# Antibody Fv design against an iron ABC transporter substrate-binding protein from Nostocales

Target sequence, numbered from 1: MGNITFVKENQEVIAADGANLRQKALQNNIDIYKLFGKMMNCGGYGQCGCCVVEVVEGMENLSPRTDAENRLLKKKPENCRLACQTLVNGPVSVVTKP
Starting antibody Fv, heavy chain then light chain, each numbered sequentially from 1: VH: EVQLVESGGGLVQPGGSLRLSCAASEFTVSSSIISWVRQAPGKGLEWVSVIDDTGSTYYADSVKGRFTISRDNSKNTLYLQMNSLRAEDTGVYYCARYEFGSTGYWGQGTLVTVSS VL: DIQMTQSPSSLSASVGDRVTITCQASQDDNSYKNWYQQKPGKAPKLLIFDVDILMTGVPSRFSASGSGTDFTFTISSLQPEDIATYYCHQGGDDSGTFGQGTRLEIK

A model of the two together, with the target as the first chain:
């Protein structure tokens, strides 16, 4: 159990271990998509790179990167994750729409 | 099949107003993200406005303050109210809807001519 | 505002030729870089989303690549039905900015 901190939104969300980061953001009205990403996103199936977040603290508390993330984030900084591919198992702070 | 049909274009003097309509079928306008894109004769494409699924609106700088995007959910129709029209607003206006994996759903466009 | 500078403005090629169109963004941002096709008298179609993701039903002869500010669109073997104007596009926090277009003809 831990808090997900959405830095830009100045909001904390409580998450049970194994919670999906994308689902928690959407359930709490955190806007994780740039406008064009809202139009084109795959719905969380790891087929697009629209749900990018930057992890500023707590990377060790997140599930390992998936093959989809390795493919879709190859040109992004190493501290970026796809929210739809990320399970939260402890405290973490993220920046949306980096 | 998903269809978008634009209407309301025509000839108008500078400073005038027009309201464009985009009638949708086979999907619900209120739960969709839909845009207006225009194309001046012989020129490239220019986005104009978007309304997202929460009702938030976005405008290109060139039209901000003059154009208003809206929708009427009971008619399943998107609108673009264009005020203070200028010659540079002349073009074909398309409404468009996207979804992942699709090449997009566009109408055939409606021509707006702003001329003295 | 991001400007998308596209070249060439027009291009004539033969069936079977490899065609390359380039696009340069005025700055490196995190916007999606996309490619559209518009046939004469028709509405545009999105061919490629976010640098290199091909839309459903788009033939595999179409591809694109790029990073930073430099992006390239390729038709590996030109077909007669590929006569169109092609636009690069960036989209992010707004619906975005299109390049000036490349008119492609078959000679």

All structures and outcomes below are computed, not measured: each effect comes from comparing how a structure prediction model scores the interface before and after a change.

1. The first design carries two replacements, heavy-chain Tyr98→Phe in CDR-H3 and light-chain Tyr32→Phe in CDR-L1. In the starting design, the parent here, Tyr98 packs against target Met39 and Met40, while Tyr32 lies against target Phe36, Gly37 and Cys50. The pair is predicted to improve binding, so both replacements are carried forward. Phe98 now rests on Met40 alone, but Phe32 keeps its contacts and adds target Lys34. Each replacement removes a hydroxyl from a ring facing mostly nonpolar residues, which probably suits this surface.

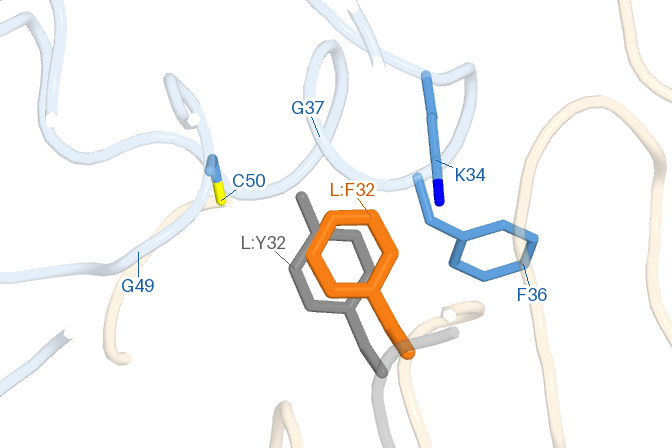
Light-chain Tyr32→Phe near target Lys34, Phe36, Gly37, Gly49 and Cys50, with the old side chain in gray, the new one in orange and the target's residues in blue. The close-ups each come from a single predicted structure, whose polar contacts are dashed; the text counts only contacts that most of the models share.

2. Next come heavy-chain Gly101→Lys, in CDR-H3, and light-chain Ser95→Leu, in CDR-L3. Neither old residue does much: Gly101 makes only slight contact with target Met40, and Ser95 only grazes target Leu35 and Phe36. This design is expected to be a stronger binder than the parent, and it becomes the new parent. Yet Lys101 has no steady target contact, and Leu95 touches the target as lightly as Ser95 did. The gains appear elsewhere: heavy-chain Tyr58 forms a hydrogen bond with target Lys38, and the light-chain Asn30 side chain bonds to the backbone of target Pro98 and packs against that residue. The contacts do not show how the replacements bring this about.

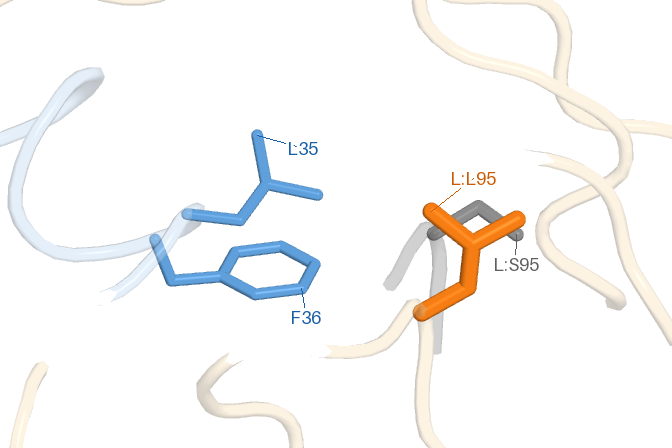
Light-chain Ser95→Leu beside target Leu35 and Phe36.

3. Heavy-chain Glu99→Asp, in CDR-H3, is combined with light-chain Asn30→Tyr, in CDR-L1. Glu99 has only marginal contact with target Met39 and Met40. Asn30 does more: its backbone bonds to target Lys34, its side chain bonds to the backbone of Pro98, and it packs on Pro98. The combination is predicted to impair binding, and the parent is unchanged. Tyr30 keeps the backbone bond and packs on target Pro77 and Pro98, but the side-chain hydrogen bond is gone. Contacts from heavy-chain Val50 to target Met39 and from light-chain Asp93 to target Lys97 also disappear. The contacts do not settle which change matters most.

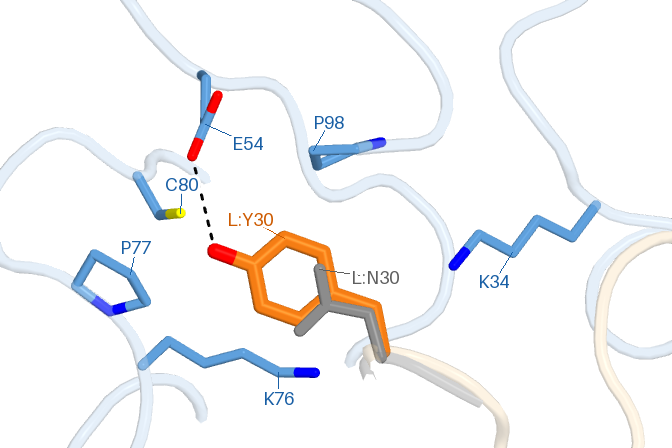
Light-chain Asn30→Tyr near target Lys34, Glu54, Lys76, Pro77, Cys80 and Pro98.

4. Two light-chain replacements follow: Ile53→Val in CDR-L2 and Gly91→Tyr in CDR-L3. In the parent, Ile53 packs on target Cys48, and Gly91 just reaches target Phe36. The resulting design is expected to be a much weaker binder, so neither replacement is kept. Val53 loses its steady contact. Tyr91 gains packing on target Leu35 and Phe36, but the neighboring Gly92 loses its backbone-to-backbone hydrogen bonds with those same two residues. A likely reason is that a large side chain at position 91 is hard to fit beside that backbone pairing.

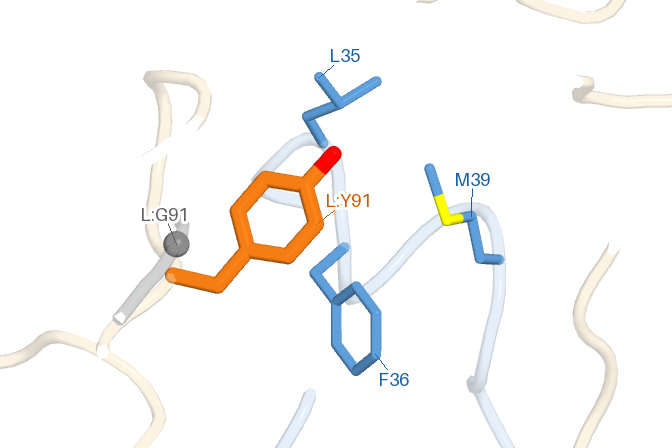
Light-chain Gly91→Tyr near target Leu35, Phe36 and Met39.

5. This design pairs heavy-chain Phe100→Met, in CDR-H3, with light-chain Leu95→Met, in CDR-L3. Phe100 spans target Met40, Asn41, Cys42 and Gln47, whereas Leu95 has only light contact with Leu35 and Phe36. Binding is predicted to be far poorer than the parent's, and the parent stands. Met100 holds on to Cys42 alone, and Met95 touches the target no more than Leu95 did. Light-chain Asp93 also loses its salt bridge with target Lys97 and its hydrogen bond to the backbone of Leu35. Perhaps a slim, flexible side chain cannot cover what the aromatic ring at position 100 covers.

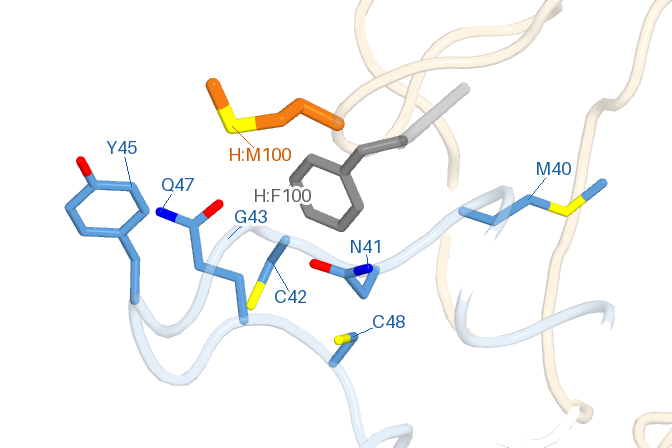
Heavy-chain Phe100→Met near target Met40, Asn41, Cys42, Gly43, Tyr45, Gln47 and Cys48.

6. Heavy-chain Phe100→Ile is tried together with light-chain Asn30→Ala. The parent's Phe100 packs on Met40, Asn41, Cys42 and Gln47 of the target; Asn30 bonds to Lys34 and Pro98 and packs on Pro98. The outcome is a large predicted loss of binding, and the parent remains. Ile100 reaches Asn41, Cys42 and Gly43 but gives up Met40 and Gln47. Ala30 retains only the backbone bond to Lys34, as expected for a side chain too small to do more. The hydrogen bond from heavy-chain Tyr58 to target Lys38 is lost too, so the damage cannot be assigned to one replacement.

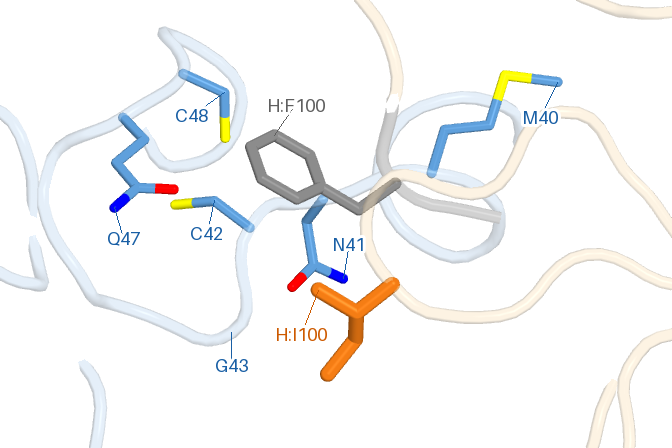
Heavy-chain Phe100→Ile near target Met40, Asn41, Cys42, Gly43, Gln47 and Cys48.

7. Heavy-chain Phe98→Tyr restores the starting residue in CDR-H3, and light-chain Ile53→Thr alters CDR-L2. Phe98 packs on target Met40, and Ile53 on target Cys48. Together they are expected to give a weaker binder than the parent, which is retained. Tyr98 still packs on Met40, but Thr53 has no steady contact with the target. Thr is smaller and more polar than Ile, which may explain the lost grip on Cys48; the returning hydroxyl at position 98 could also contribute.

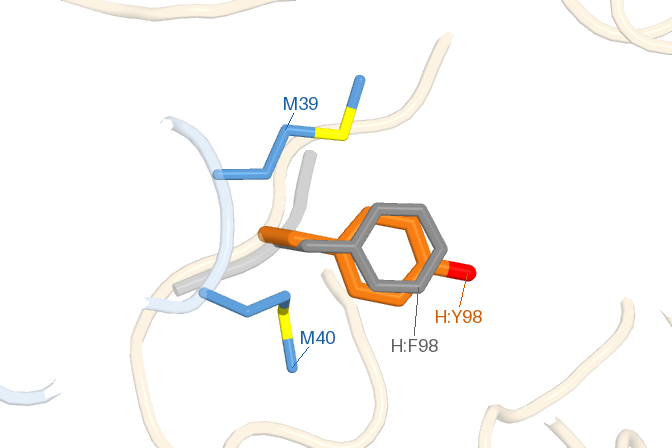
Heavy-chain Phe98→Tyr beside target Met39 and Met40.

8. Heavy-chain Phe100→Tyr keeps an aromatic ring in CDR-H3, while light-chain Phe32→Leu removes one from CDR-L1. The old Phe100 covers target Met40, Asn41, Cys42 and Gln47, and the old Phe32 covers Lys34, Phe36, Gly37 and Cys50. This design is predicted to bind far less well, and the parent holds. Tyr100 keeps most of the packing and even gains a hydrogen bond to Gln47. Leu32, however, packs only on Phe36, probably because it lacks the broad face of a ring. Since the two changes came together, the share owed to each is unknown.

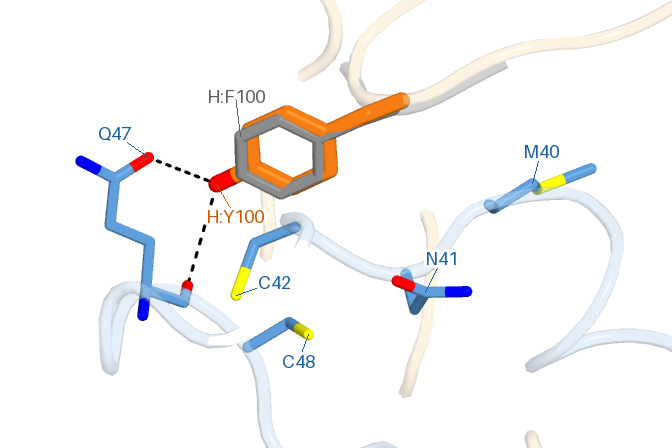
Heavy-chain Phe100→Tyr near target Met40, Asn41, Cys42, Gln47 and Cys48.

9. Here the replacements are heavy-chain Asp52→Leu, in CDR-H2, and light-chain Leu95→Ser, which restores the starting residue in CDR-L3. Asp52 forms a salt bridge with target Lys38, and Leu95 has its usual slight contact with Leu35 and Phe36. Predicted binding drops sharply, and the parent is not replaced. Leu52 still packs on Lys38 but cannot answer its positive charge, a plausible source of much of the loss. The hydrogen bond from heavy-chain Tyr58 to Lys38 vanishes as well, and Ser95 only grazes Leu35.

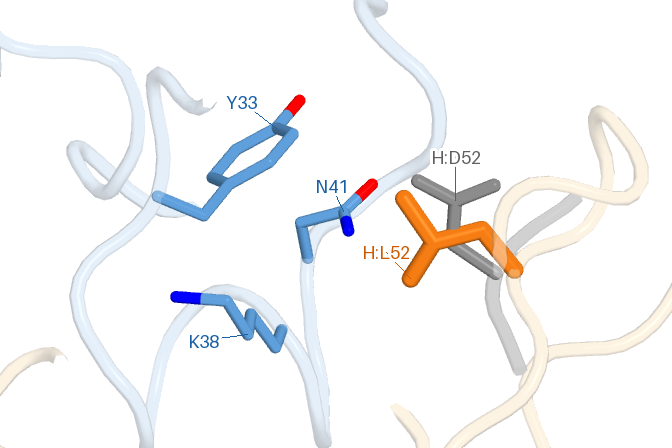
Heavy-chain Asp52→Leu near target Tyr33, Lys38 and Asn41, with the old binder laid onto the new pose.

10. Two light-chain replacements are made, Asn30→Trp in CDR-L1 and Ile53→Met in CDR-L2. Asn30 bonds to target Lys34 and Pro98 and packs on Pro98; Ile53 packs on Cys48. The pair is predicted to improve binding, and both replacements enter the new parent. Trp30 gives up the side-chain bond to Pro98 but keeps the backbone bond to Lys34, and it packs across target Lys76, Pro77, Cys80 and Pro98. Met53 stays on Cys48, while light-chain Phe49 and Met55 gain contacts with target Phe36 and Met40, respectively. The wide aromatic surface of Trp probably helps, as it covers more of the target than Tyr did in design 3.

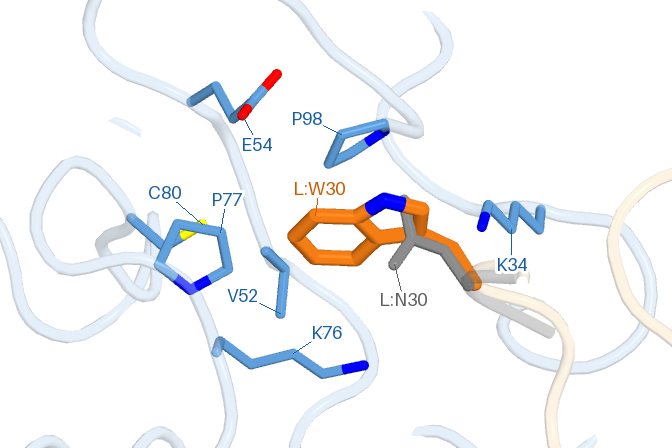
Light-chain Asn30→Trp near target Lys34, Val52, Glu54, Lys76, Pro77, Cys80 and Pro98.

11. Two heavy-chain positions change against this new parent: Tyr58→Ser in CDR-H2 and Phe100→Leu in CDR-H3. Tyr58 packs on target Leu35 and hydrogen-bonds to Lys38, and Phe100 covers Met40, Asn41, Cys42 and Gln47. The design is expected to be a much weaker binder, so the parent persists. Ser58 scarcely meets Leu35, and Leu100 reaches only Asn41 and Gly43. Heavy-chain Lys101 picks up contacts with Cys42 and Gln47, which evidently do not compensate. Both new side chains are smaller than the rings they replace, a likely cause of the lost coverage.

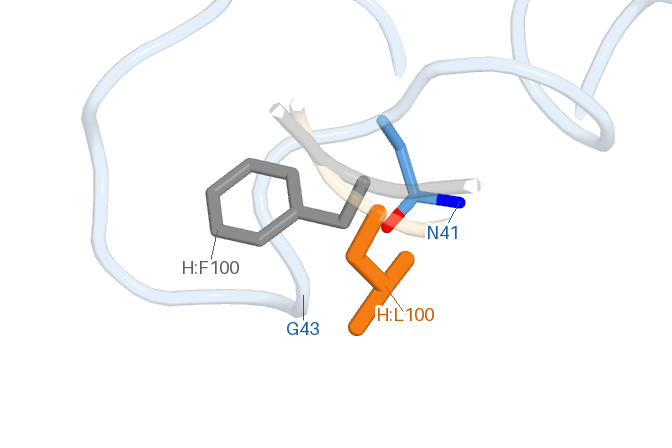
Heavy-chain Phe100→Leu near target Asn41 and Gly43, with the old binder laid onto the new pose.

12. Light-chain Phe32→Leu returns, now beside light-chain Gly91→Arg. Phe32 packs on target Lys34, Phe36, Gly37 and Cys50, and Gly91 makes marginal contact with Phe36. Binding is again predicted to be severely impaired, leaving the parent in place. Leu32 has only faint contact with Gly49 and Lys76, while Arg91 packs on Phe36. The backbone bond from Trp30 to Lys34 is also lost. Leu's failure to fill the space of the ring is one likely factor, but a bulky, charged residue at position 91 may be another.

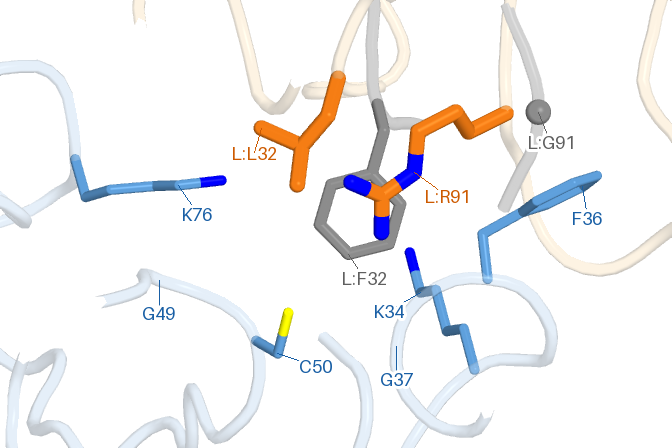
Light-chain Phe32→Leu and Gly91→Arg near target Lys34, Phe36, Gly37, Gly49, Cys50 and Lys76.

13. Heavy-chain Phe98→Leu, in CDR-H3, is joined by light-chain Asp93→Glu, in CDR-L3. Phe98 packs on target Met39 and Met40. Asp93 packs on Lys34 and Lys97, forms a salt bridge with Lys97 and bonds to the backbone of Leu35. Predicted binding is essentially unchanged, and the parent is kept. Leu98 holds both methionines, and Glu93 preserves every one of those contacts, though it sits close to the like-charged light-chain Asp31. Retaining the nonpolar character at one site and the negative charge at the other probably explains the small effect.

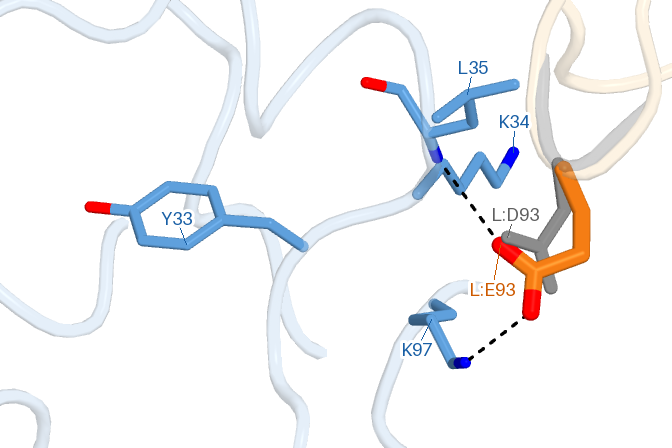
Light-chain Asp93→Glu near target Tyr33, Lys34, Leu35 and Lys97.

14. Heavy-chain Tyr58→Phe and Phe100→Thr are made together. Tyr58 packs on target Leu35 and bonds to Lys38; Phe100 has its four contacts at Met40, Asn41, Cys42 and Gln47. The design is predicted to be a far weaker binder, and the parent survives. Phe58 still packs on Leu35 but has no hydroxyl to bond with Lys38, and Thr100 touches only Cys42. Heavy-chain Asp53 gains a salt bridge with Lys38, without rescuing the prediction. The small, polar Thr is a likely contributor, though the pair does not separate the two effects.

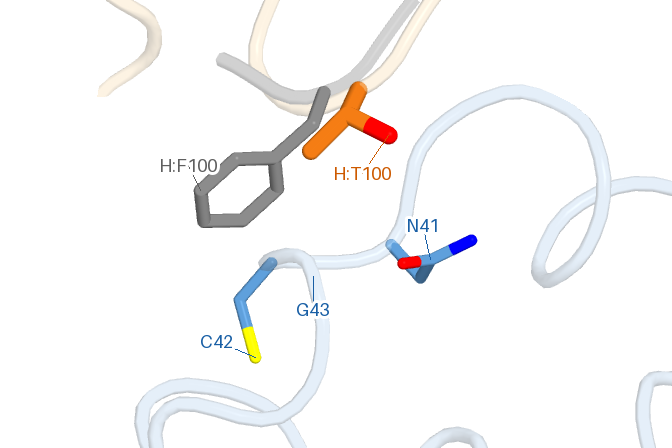
Heavy-chain Phe100→Thr near target Asn41, Cys42 and Gly43, with the old binder laid onto the new pose.

15. Heavy-chain Phe100→Lys is paired with light-chain Ser31→Asn, in CDR-L1. Phe100 makes the same four contacts as before, and Ser31 only brushes target Lys34. A large loss of binding is predicted, and the parent is retained. Lys100 packs only on Asn41 and lies close to the like-charged heavy-chain Arg22, while Asn31 has no steady target contact. A charged chain is probably a poor substitute for an aromatic ring against Met40 and Cys42. Tyr58 also loses its bond to Lys38.

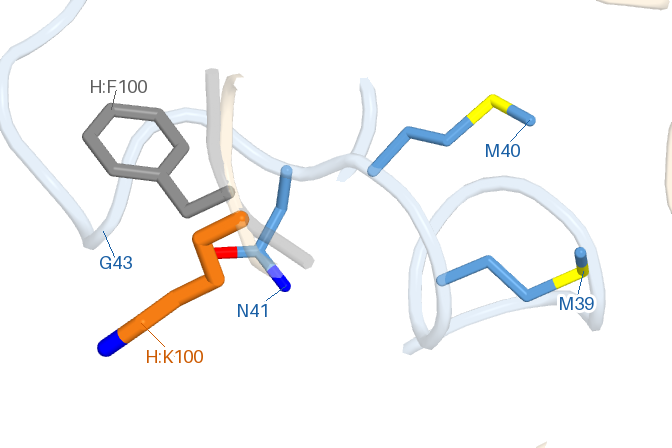
Heavy-chain Phe100→Lys near target Met39, Met40, Asn41 and Gly43, with the old binder laid onto the new pose.

The overall best is design 10, expected to be a far stronger binder than the starting design. It carries heavy-chain Phe98 and Lys101 and light-chain Trp30, Phe32, Met53 and Leu95.

Final sequence, heavy chain then light chain: VH: EVQLVESGGGLVQPGGSLRLSCAASEFTVSSSIISWVRQAPGKGLEWVSVIDDTGSTYYADSVKGRFTISRDNSKNTLYLQMNSLRAEDTGVYYCARFEFKSTGYWGQGTLVTVSS VL: DIQMTQSPSSLSASVGDRVTITCQASQDDWSFKNWYQQKPGKAPKLLIFDVDMLMTGVPSRFSASGSGTDFTFTISSLQPEDIATYYCHQGGDDLGTFGQGTRLEIK

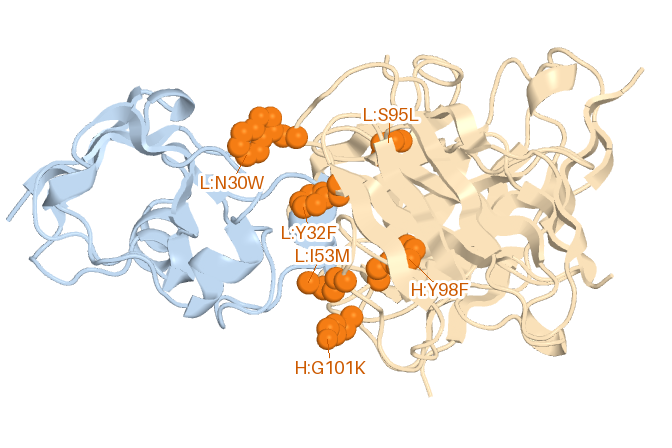
The whole final complex, with the target in pale blue, the binder in pale orange and the side chains that differ from the start as orange spheres.

What this target wants from a binder

The predictions favor nonpolar, often aromatic side chains against target Leu35, Phe36, Met39, Met40 and the nearby cysteines, with negative charge or hydrogen bonding for the lysines. Heavy-chain position 100 calls for Phe: Met, Ile, Tyr, Leu, Thr and Lys all appear in much weaker designs, though always with a second replacement. Light-chain position 32 favors Phe over Leu, with the same caution. Heavy-chain position 98 wants a nonpolar residue, Phe or perhaps Leu.

For target Lys38, the predictions favor heavy-chain Asp52 and the hydroxyl of Tyr58. For Lys97, light-chain position 93 needs an acid, and Asp and Glu seem about equal. At light-chain position 30, Trp looks best, with Tyr and Ala both found in weaker designs. Position 53 suits Met or Ile, which hold Cys48 where Val and Thr do not. Light-chain Gly91 is best left alone, since Tyr and Arg there both accompany large losses. Lys101 and Leu95 came in together with a predicted gain, but their separate contributions remain unknown.